Side-chain swaps in an antibody Fv against a Crp/Fnr family regulator

The surface that the binder covered lay on a Crp/Fnr family transcriptional regulator from Bacteroidota. It joined a helix near the N terminus to a short stretch of strand and to later helices and loops, mixing charged and hydrophobic side chains. All structures and binding outcomes here were computed, not measured.

Target: MIKSEGSATGADIDQLCALFDRFHPTGKLVRQHLARHVELLSVPKGSLLLRSGTLCTHIYFIKSGLLRGFITEGERDITTWFTVEGEIVAAISSFILQKPTIENIQAVEDCTLLAIAYKDLDELYLKYPSFNITGRKIAELYYTLAENRSFIIRLQKAENKYALFLQHYGHLANRVSQKNIASFLGIATETLSRVRRKASGR

Starting Fv: VH: QVQLQESGPGLVKPSETLSLTCAVSGYPIRLADALGWIRQPPGKGLEWIGSIIAFEKTYYNPSLKSRVTISVDTSKNQFSLKLSSVTAADTAVYYCAGDTNFSSYFVNWGQGTLVTVSS VL: QSVLTQPPSVSAAPGQKVTISCSGSSSNSGDYSVSWYQQLPGTAPKKLIYDGSKRPSGIPDRFSGSKSGTSATLGITGLQTGDEADYYCGTVDEDLHVVFGGGTKLEIK

A model of the two together, with the target as the first chain:
């Protein structure tokens, strides 16, 4: 069961501002706004943070844990992305457009998240023009990450898919199931097993 | 517990490339980590060389930037420094450092390695 | 221009208080974050203060930081002989470049 833990702590806000500071210096007023509006969430392993057909009303920062996105096609579960600690996550088209998503977001591990609502984030952009620099640079980064996922999916040979997967996701590869990795890569689990054995030199 | 450890040749000839690696143990390097290199000539102060964020976005000290390359290898959990065309002025203790707690830059430091540029 | 100026040295007796200043030259909007580092002889720097006044876990509260205008101050109370070290201020500027002050040698008499 997803549980709101109330407002984020001062230490949580410091952590979030430290991330933003990597893109552009964060001012005191932005920090104060975040302190008023950012909430702390606990998401148990296996729970859906977001269900297909619903509106993504919040954007999240992962303090701990691992989330995956997936879509369903019939009874098939198709993994579309993975994210871990220190990253920002949403069903981004649903969040930006404020329309129902086709994505599900699931906790692969117990997660602790910082969450801010669309309207409260939009207010930051309107009130504090320099924060738009932060938002632009974060969006640019995550756009390049989405492009890299597209490249991985488009490759024909499983060995090449897995090599590129390890280049971008090696830090989380042992935290997710072989089934979900195979689904992400668009290959059969048997194919992934063979490719993993060859890559490990066993 | 997070530990950083520099490695590489302690002696480099003038005009060659200084190459150092920082091994990170105790946690995997994350997208949001800020990683960097700082040097200290003997008897002098700290000089920031450069930083890398999001595995690929680099920032370099303007006085060095034409000669500096910093990169991350996530599969080895390491990051590296290359400084080309070295002279005796590049003799220093070289530190790798990182911010793994989102607390501001350079909380975790390696113990440092002396690199001497000499014929 | 991002330049941080520190006094070259300060001295005080054991048990006393000392302050070390760090001032920006001309480029500060009042928003830059200041960190303080201690470097004991023959060792790597250790962060004492970040964001002007915050302490990392394990740093005793006798180390304090404050900021006024373009100036930042490290305060050390209850001075111990083990506090004899070089102290550096540092910041990240708007181009995301890291700048260190020249360092201040603390001598305990």
């Amino acid at each position: 069961m997803i549980k709101s833990e109330g407002s984020a702590t001062g230490a949580d806000i410091d952590q979030l501002c430290a991330l933003f500071d990597r893109f552009h210096p964060t001012g005191k007023l932005v920090r104060q706004h975040l302190a008023r509006h950012v909430e702390l969430l606990s998401v148990p392993k296996g729970s859906l943070l977001l269900r297909s057909g619903t509106l993504c009303t919040h954007i999240y920062f992962i303090k701990s844990g691992l989330l995956r996105g997936f879509i369903t096609e019939g009874e098939r579960d198709i993994t579309t992305w993975f994210t871990v600690e220190g990253e920002i996550v949403a069903a981004i088209s649903s969040f930006i457009l404020q329309k129902p998503t086709i994505e599900n977001i699931q906790a692969v591990e117990d997660c602790t998240l910082l969450a801010i609502a669309y309207k409260d984030l939009d207010e930051l952009y309107l009130k504090y023009p320099s924060f738009n620099i932060t938002g632009r640079k974060i969006a640019e980064l995550y756009y390049t990450l989405a492009e890299n996922r597209s490249f991985i999916i488009r490759l024909q040979k499983a060995e090449n898919k897995y090599a590129l997967f390890l280049q971008h996701y090696g830090h989380l590869a042992n935290r997710v199931s072989q089934k979900n990795i195979a689904s992400f890569l668009g290959i059969a689990t048997e194919t992934l097993s063979r490719v993993r054995r060859k890559a490990s030199g066993r | 517990q997070v530990q950083l450890q520099e490695s590489g040749p302690g002696l480099v000839k003038p005009s060659e490339t200084l190459s150092l690696t920082c091994a990170v143990s105790g946690y995997p390097i994350r997208l949001a980590d800020a990683l960097g290199w700082i040097r200290q000539p003997p008897g002098k102060g700290l000089e920031w060389i450069g930083s890398i964020i999001a595995f690929e976005k680099t920032y370099y000290n303007p006085s060095l930037k034409s000669r500096v390359t910093i990169s991350v290898d996530t599969s080895k959990n390491q990051f590296s420094l290359k400084l080309s065309s070295v002279t005796a002025a590049d003799t220093a203790v070289y530190y790798c450092a990182g911010d793994t707690n989102f607390s501001s830059y350079f909380v975790n430091w390696g113990q440092g390695t002396l690199v001497t540029v000499s014929s | 221009q991002s330049v941080l100026t520190q006094p070259p040295s300060v001295s005080a007796a054991p048990g006393q208080k000392v302050t070390i200043s760090c001032s920006g030259s001309s480029s500060n909007s009042g928003d830059y974050s200041v960190s303080w580092y201690q470097q004991l002889p023959g060792t790597a720097p250790k962060k004492l203060i970040y964001d002007g006044s915050k302490r990392p876990s394990g740093i005793p509260d006798r180390f304090s930081g404050s900021k006024s205008g373009t100036s930042a101050t490290l305060g050390i109370t209850g001075l111990q002989t083990g506090d004899e070290a070089d102290y550096y201020c540092g910041t990240v500027d708007e181009d995301l470049h890291v700048v260190f002050g020249g360092g201040t040698k603390l001598e305990i008499k």

Numbering ran sequentially along each chain, and binder residues are marked VH or VL. Each mutant was built on the best design so far, called the baseline, and compared with it.

The first mutant carried VL L96Y in CDR-L3. The starting Fv had no reliable pose, so the leucine had no known partners. The predicted consequence for complex formation was a loss. The tyrosine mutant could not be placed reliably either, leaving no contacts to explain the result, and the swap was dropped.

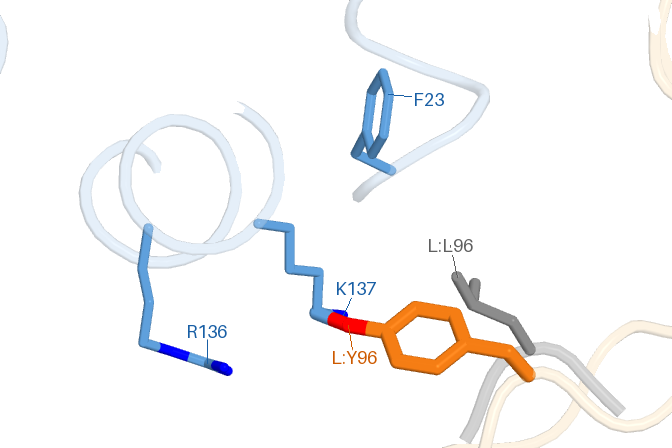
VL L96Y near target F23, R136 and K137, with the old binder laid onto the new pose, the old side chain gray, the new one orange and target residues blue. These views use one predicted model apiece and draw its polar contacts as dashes; some don't hold up in repeat predictions, and the text doesn't count them.

VH A32M changed a CDR-H1 alanine, likewise without assignable contacts. The predicted effect was much stronger binding, and this mutant became the baseline. A credible pose emerged, with the methionine against target L19, F23, G86, L141 and Y142 and its backbone hydrogen-bonded to target R22. A long, flexible, nonpolar side chain probably filled a hydrophobic patch that alanine could not reach.

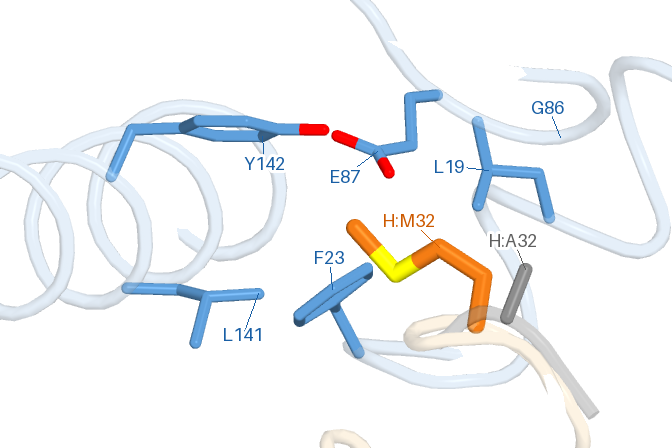
VH A32M with target L19, F23, G86, E87, L141 and Y142.

VH N101M replaced a CDR-H3 asparagine that grazed target Q15. Per the model, it probably impaired recognition severely. The pose became uncertain and the swap was discarded. So faint a contact hardly explained the loss, though the small polar residue may have helped shape the loop.

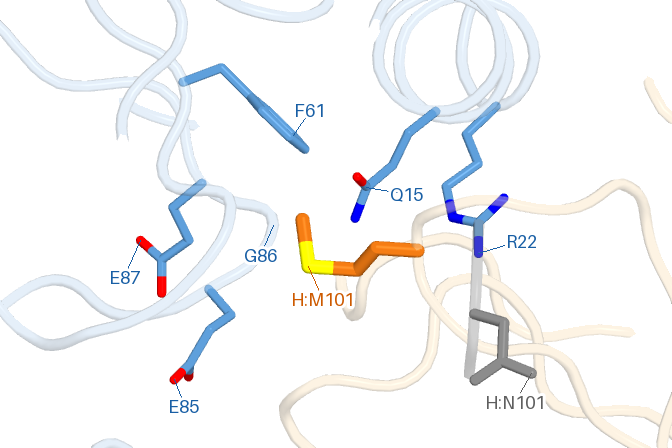
VH N101M laid onto the earlier pose, near target Q15, R22 and E85 to E87.

VH D99E lengthened a CDR-H3 aspartate that held target R22 through a salt bridge and a backbone hydrogen bond. Against the baseline, it was predicted to make a far poorer binder. No dependable pose remained, and aspartate stayed. Since the charge was unchanged, the extra methylene was the probable difficulty.

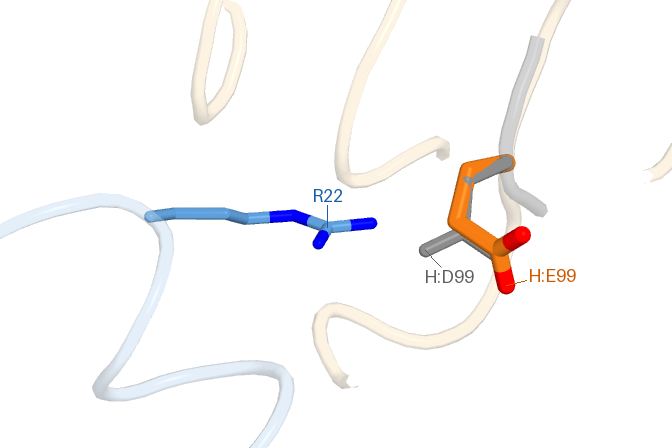
VH D99E laid onto the earlier pose, beside target R22.

VH D33L altered a CDR-H1 aspartate that only brushed target R22. Predicted affinity decreased sharply. The model could no longer place the Fv with confidence, and the swap was rejected. The aspartate may have offered a favorable charge near the arginine or supported its own loop.

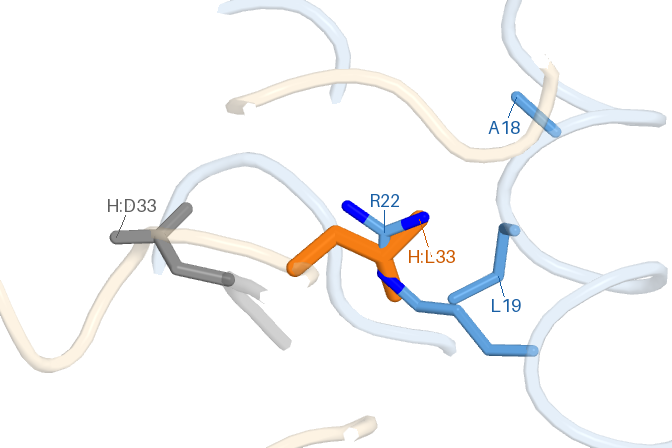
VH D33L laid onto the earlier pose, near target A18, L19 and R22.

The next mutant combined VH N101P with VL G30R/K54Y. VH N101 grazed target Q15, VL G30 had no lasting contact, and VL K54 in CDR-L2 formed a salt bridge with target D14 while lying near the like-charged target R31. For this mutant, the modelled interface bound far worse. It lacked a reliable pose and was set aside. Proline's rigidity, the loss of a flexible glycine or the missing lysine charge could each have contributed.

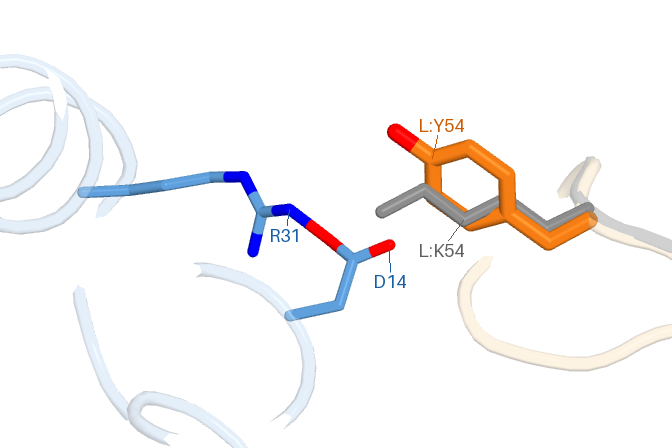
VL K54Y laid onto the earlier pose, with target D14 and R31.

VH A34L enlarged a CDR-H1 alanine in marginal contact with target R22. The computed result was a gain in complex formation, making this the new baseline. The leucine still only skimmed that arginine. Elsewhere, VL K54 gained packing against target D14, and VH T74 lost a hydrogen bond to the backbone of target L166. These shifts did not clearly explain the gain; the leucine may have steadied the Fv's own loops.

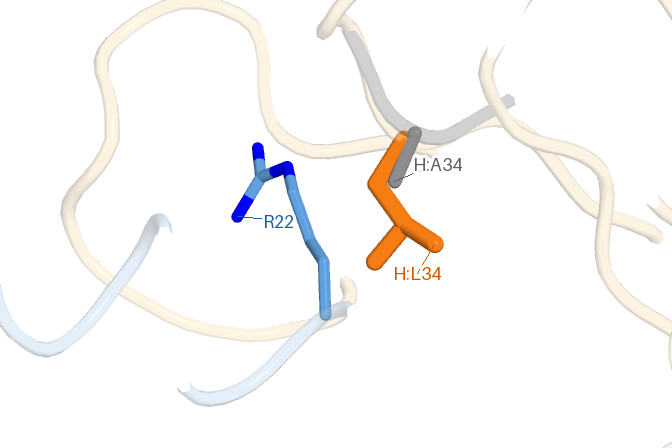
VH A34L beside target R22.

VL E94L removed a CDR-L3 glutamate that lightly touched target H24 and P25. Binding was expected to be neither stronger nor weaker, so the baseline stood. The leucine rested on target P25, while VL Y32 gained packing and a hydrogen bond at target D21, the latter to its backbone. Added contacts evidently did not guarantee a better prediction.

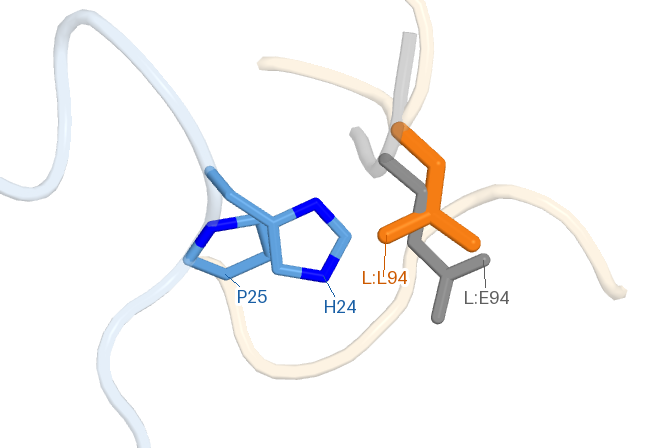
VL E94L with target H24 and P25.

VH D99E was then tried on the baseline containing VH L34, where the aspartate still held target R22. The model indicated that it probably impaired recognition, and it was not kept. Glutamate preserved both the salt bridge and the backbone hydrogen bond. VH L34 now packed on target R22 and VH T74 regained its bond to target L166, but VL K54 lost its packing on target D14. The longer acid perhaps reached the arginine only with some strain.

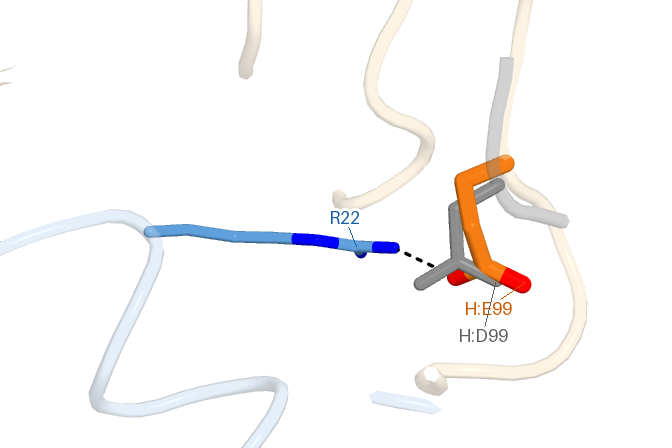
VH D99E beside target R22.

VH N101M also returned on this baseline, again replacing an asparagine at the fringe of target Q15. It was predicted to leave the Fv a much poorer binder. The pose dissolved as before and asparagine was retained, consistent with a role in loop shape.

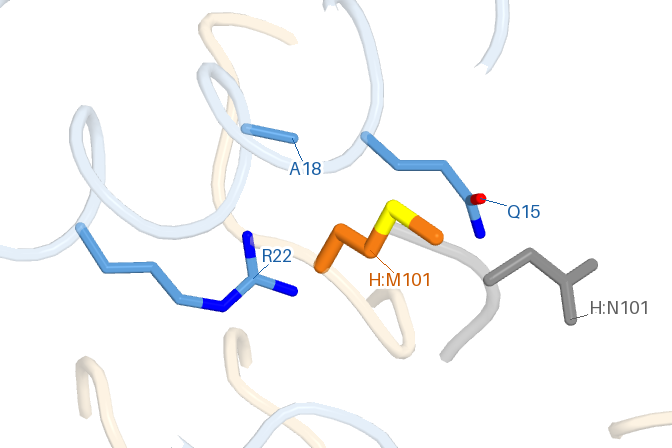
VH N101M laid onto the earlier pose, near target Q15, A18 and R22.

Another mutant joined VH R30K/K57L to VL E94L. VH R30 in CDR-H1 lay against target H171, VH K57 in CDR-H2 had no steady partner, and VL E94 brushed target H24 and P25. Computed affinity increased, and all three swaps entered the baseline. VH K30 packed on target V84 as well as H171, VH L57 grazed target F23, and VL L94 sat on target P25. VL E94L had been neutral alone, hinting that the VH swaps or the combination mattered, but neither VH swap was isolated.

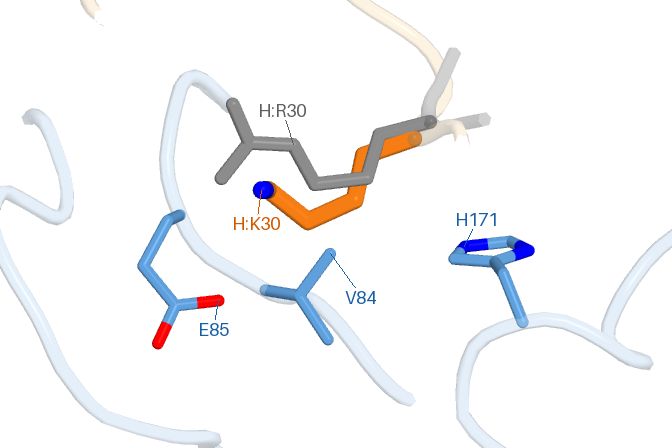
VH R30K with target V84, E85 and H171.

VH D99E was applied to this new baseline, whose aspartate kept both links to target R22. The resulting interface was predicted to bind worse, and the swap was rejected. This time the backbone hydrogen bond survived but the salt bridge did not, again suggesting that the shorter acid fitted better.

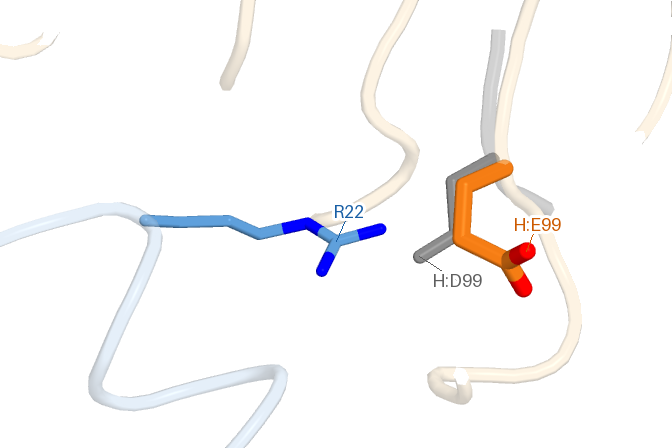
VH D99E and target R22.

VH D99E/N101M was next paired with VL L96N. VH D99 gripped target R22, VH N101 skimmed target Q15, and VL L96 packed on target R22 and F23. The modelled consequence was a loss, and the baseline stayed. VH E99 merely brushed the arginine, and VH M101 had no lasting contact. VL N96 packed on target F23 and hydrogen-bonded to its backbone, but no longer lay against target R22. The loosened hold on that arginine was a plausible cause, although a pose did persist here despite VH M101.

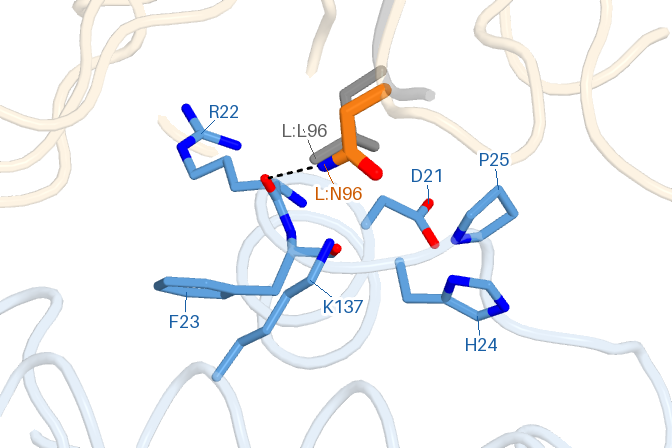
VL L96N with target D21 to P25 and K137.

VH F102T was combined with VL N28S/L96N. The CDR-H3 phenylalanine covered target Q15, L19, R22 and G86, VL N28 made no steady contact, and VL L96 lay on target R22 and F23. The predicted effect was much weaker binding, so none was kept. VH T102 and VL S28 had no stable contact, VL N96 offered only a hydrogen bond to the backbone of target F23, and VL K54 lost its packing on target D14. Replacing large nonpolar side chains with small polar ones probably cost buried surface.

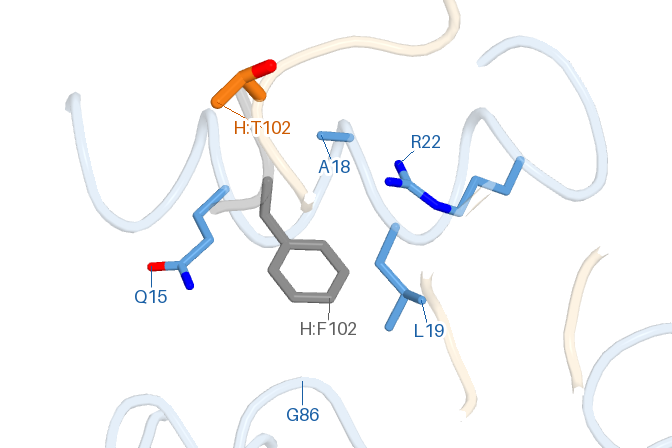
VH F102T with target Q15, A18, L19, R22 and G86.

VH M32L/S103H came together with VL Y32G. VH M32 spanned target L19, F23, G86, E87, L141 and Y142, VH S103 grazed target A18, and VL Y32 rested on target P25. According to the model, recognition probably suffered, and the baseline was unchanged. VH L32 kept target L19, F23 and the backbone bond to R22 but lost the rest, while VH H103 and VL G32 made no lasting contact. New packing of VH L31 on target Y142 and VH F102 on target A18 did not compensate. Leucine's shorter reach and the missing tyrosine were both plausible causes.

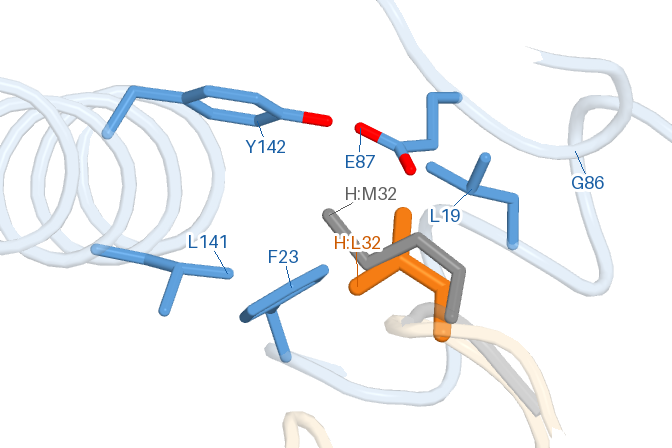
VH M32L with target L19, F23, G86, E87, L141 and Y142.

VH D99E/F102Q with VL L96N changed the aspartate bonded to target R22, the phenylalanine over target Q15, L19, R22 and G86, and the leucine on target R22 and F23. Expected affinity fell steeply, and the mutant was discarded. VH E99 kept both bonds, but VH Q102 only grazed target Q15, and VL N96 only skimmed target D21 to F23 and K137. VH N101 gained hydrogen bonds to target Q15 and G86, while VH I53 lost its packing on target F23. The new polar contacts apparently could not replace the hydrophobic ones.

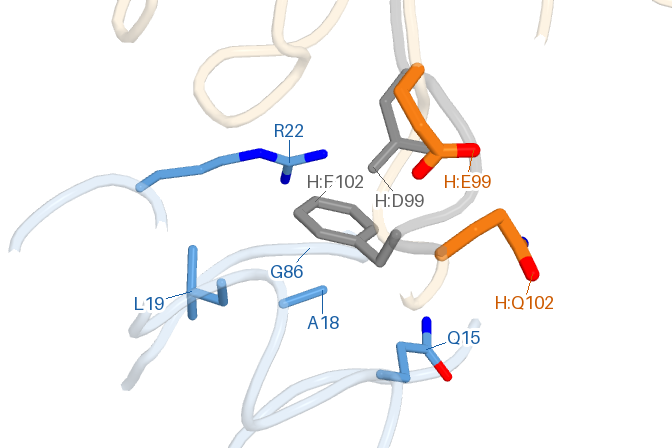
VH F102Q and D99E with target Q15, A18, L19, R22 and G86.

The best design overall carried VH R30K/A32M/A34L/K57L and VL E94L. It had a confidently modelled interface and was predicted to bind far better than the start.

Final Fv: VH: QVQLQESGPGLVKPSETLSLTCAVSGYPIKLMDLLGWIRQPPGKGLEWIGSIIAFELTYYNPSLKSRVTISVDTSKNQFSLKLSSVTAADTAVYYCAGDTNFSSYFVNWGQGTLVTVSS VL: QSVLTQPPSVSAAPGQKVTISCSGSSSNSGDYSVSWYQQLPGTAPKKLIYDGSKRPSGIPDRFSGSKSGTSATLGITGLQTGDEADYYCGTVDLDLHVVFGGGTKLEIK

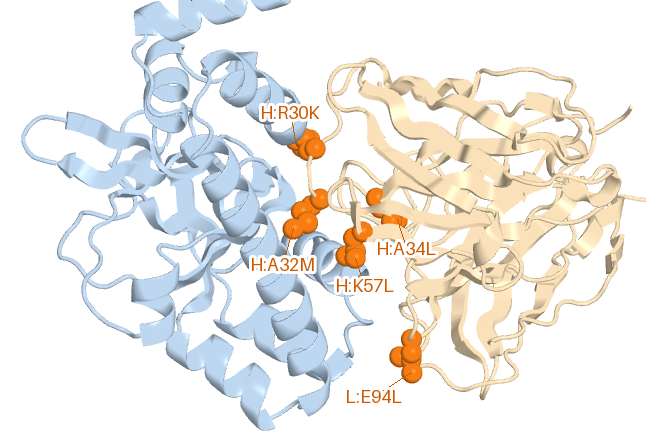
The final complex, with the target pale blue, the binder pale orange and side chains that differ from the start as orange spheres.

The predictions favored a long, flexible hydrophobic side chain at VH 32, reaching from target L19 and F23 to L141 and Y142. They also favored enclosing target R22, with aspartate at VH 99 for the charge and VH F102, VH I53 and VL L96 for packing, although the support for those packing residues came from combined swaps or the modelled structure alone. Leucine was preferred to alanine at VH 34. Around this center, VH K30 and F55 met target H171, VL Y32 and L94 covered target P25, and VL K54 paired with target D14. The changes to avoid, by these predictions, were glutamate at VH 99, leucine at VH 33, methionine at VH 101, and polar replacements of VH F102 and VL L96 together.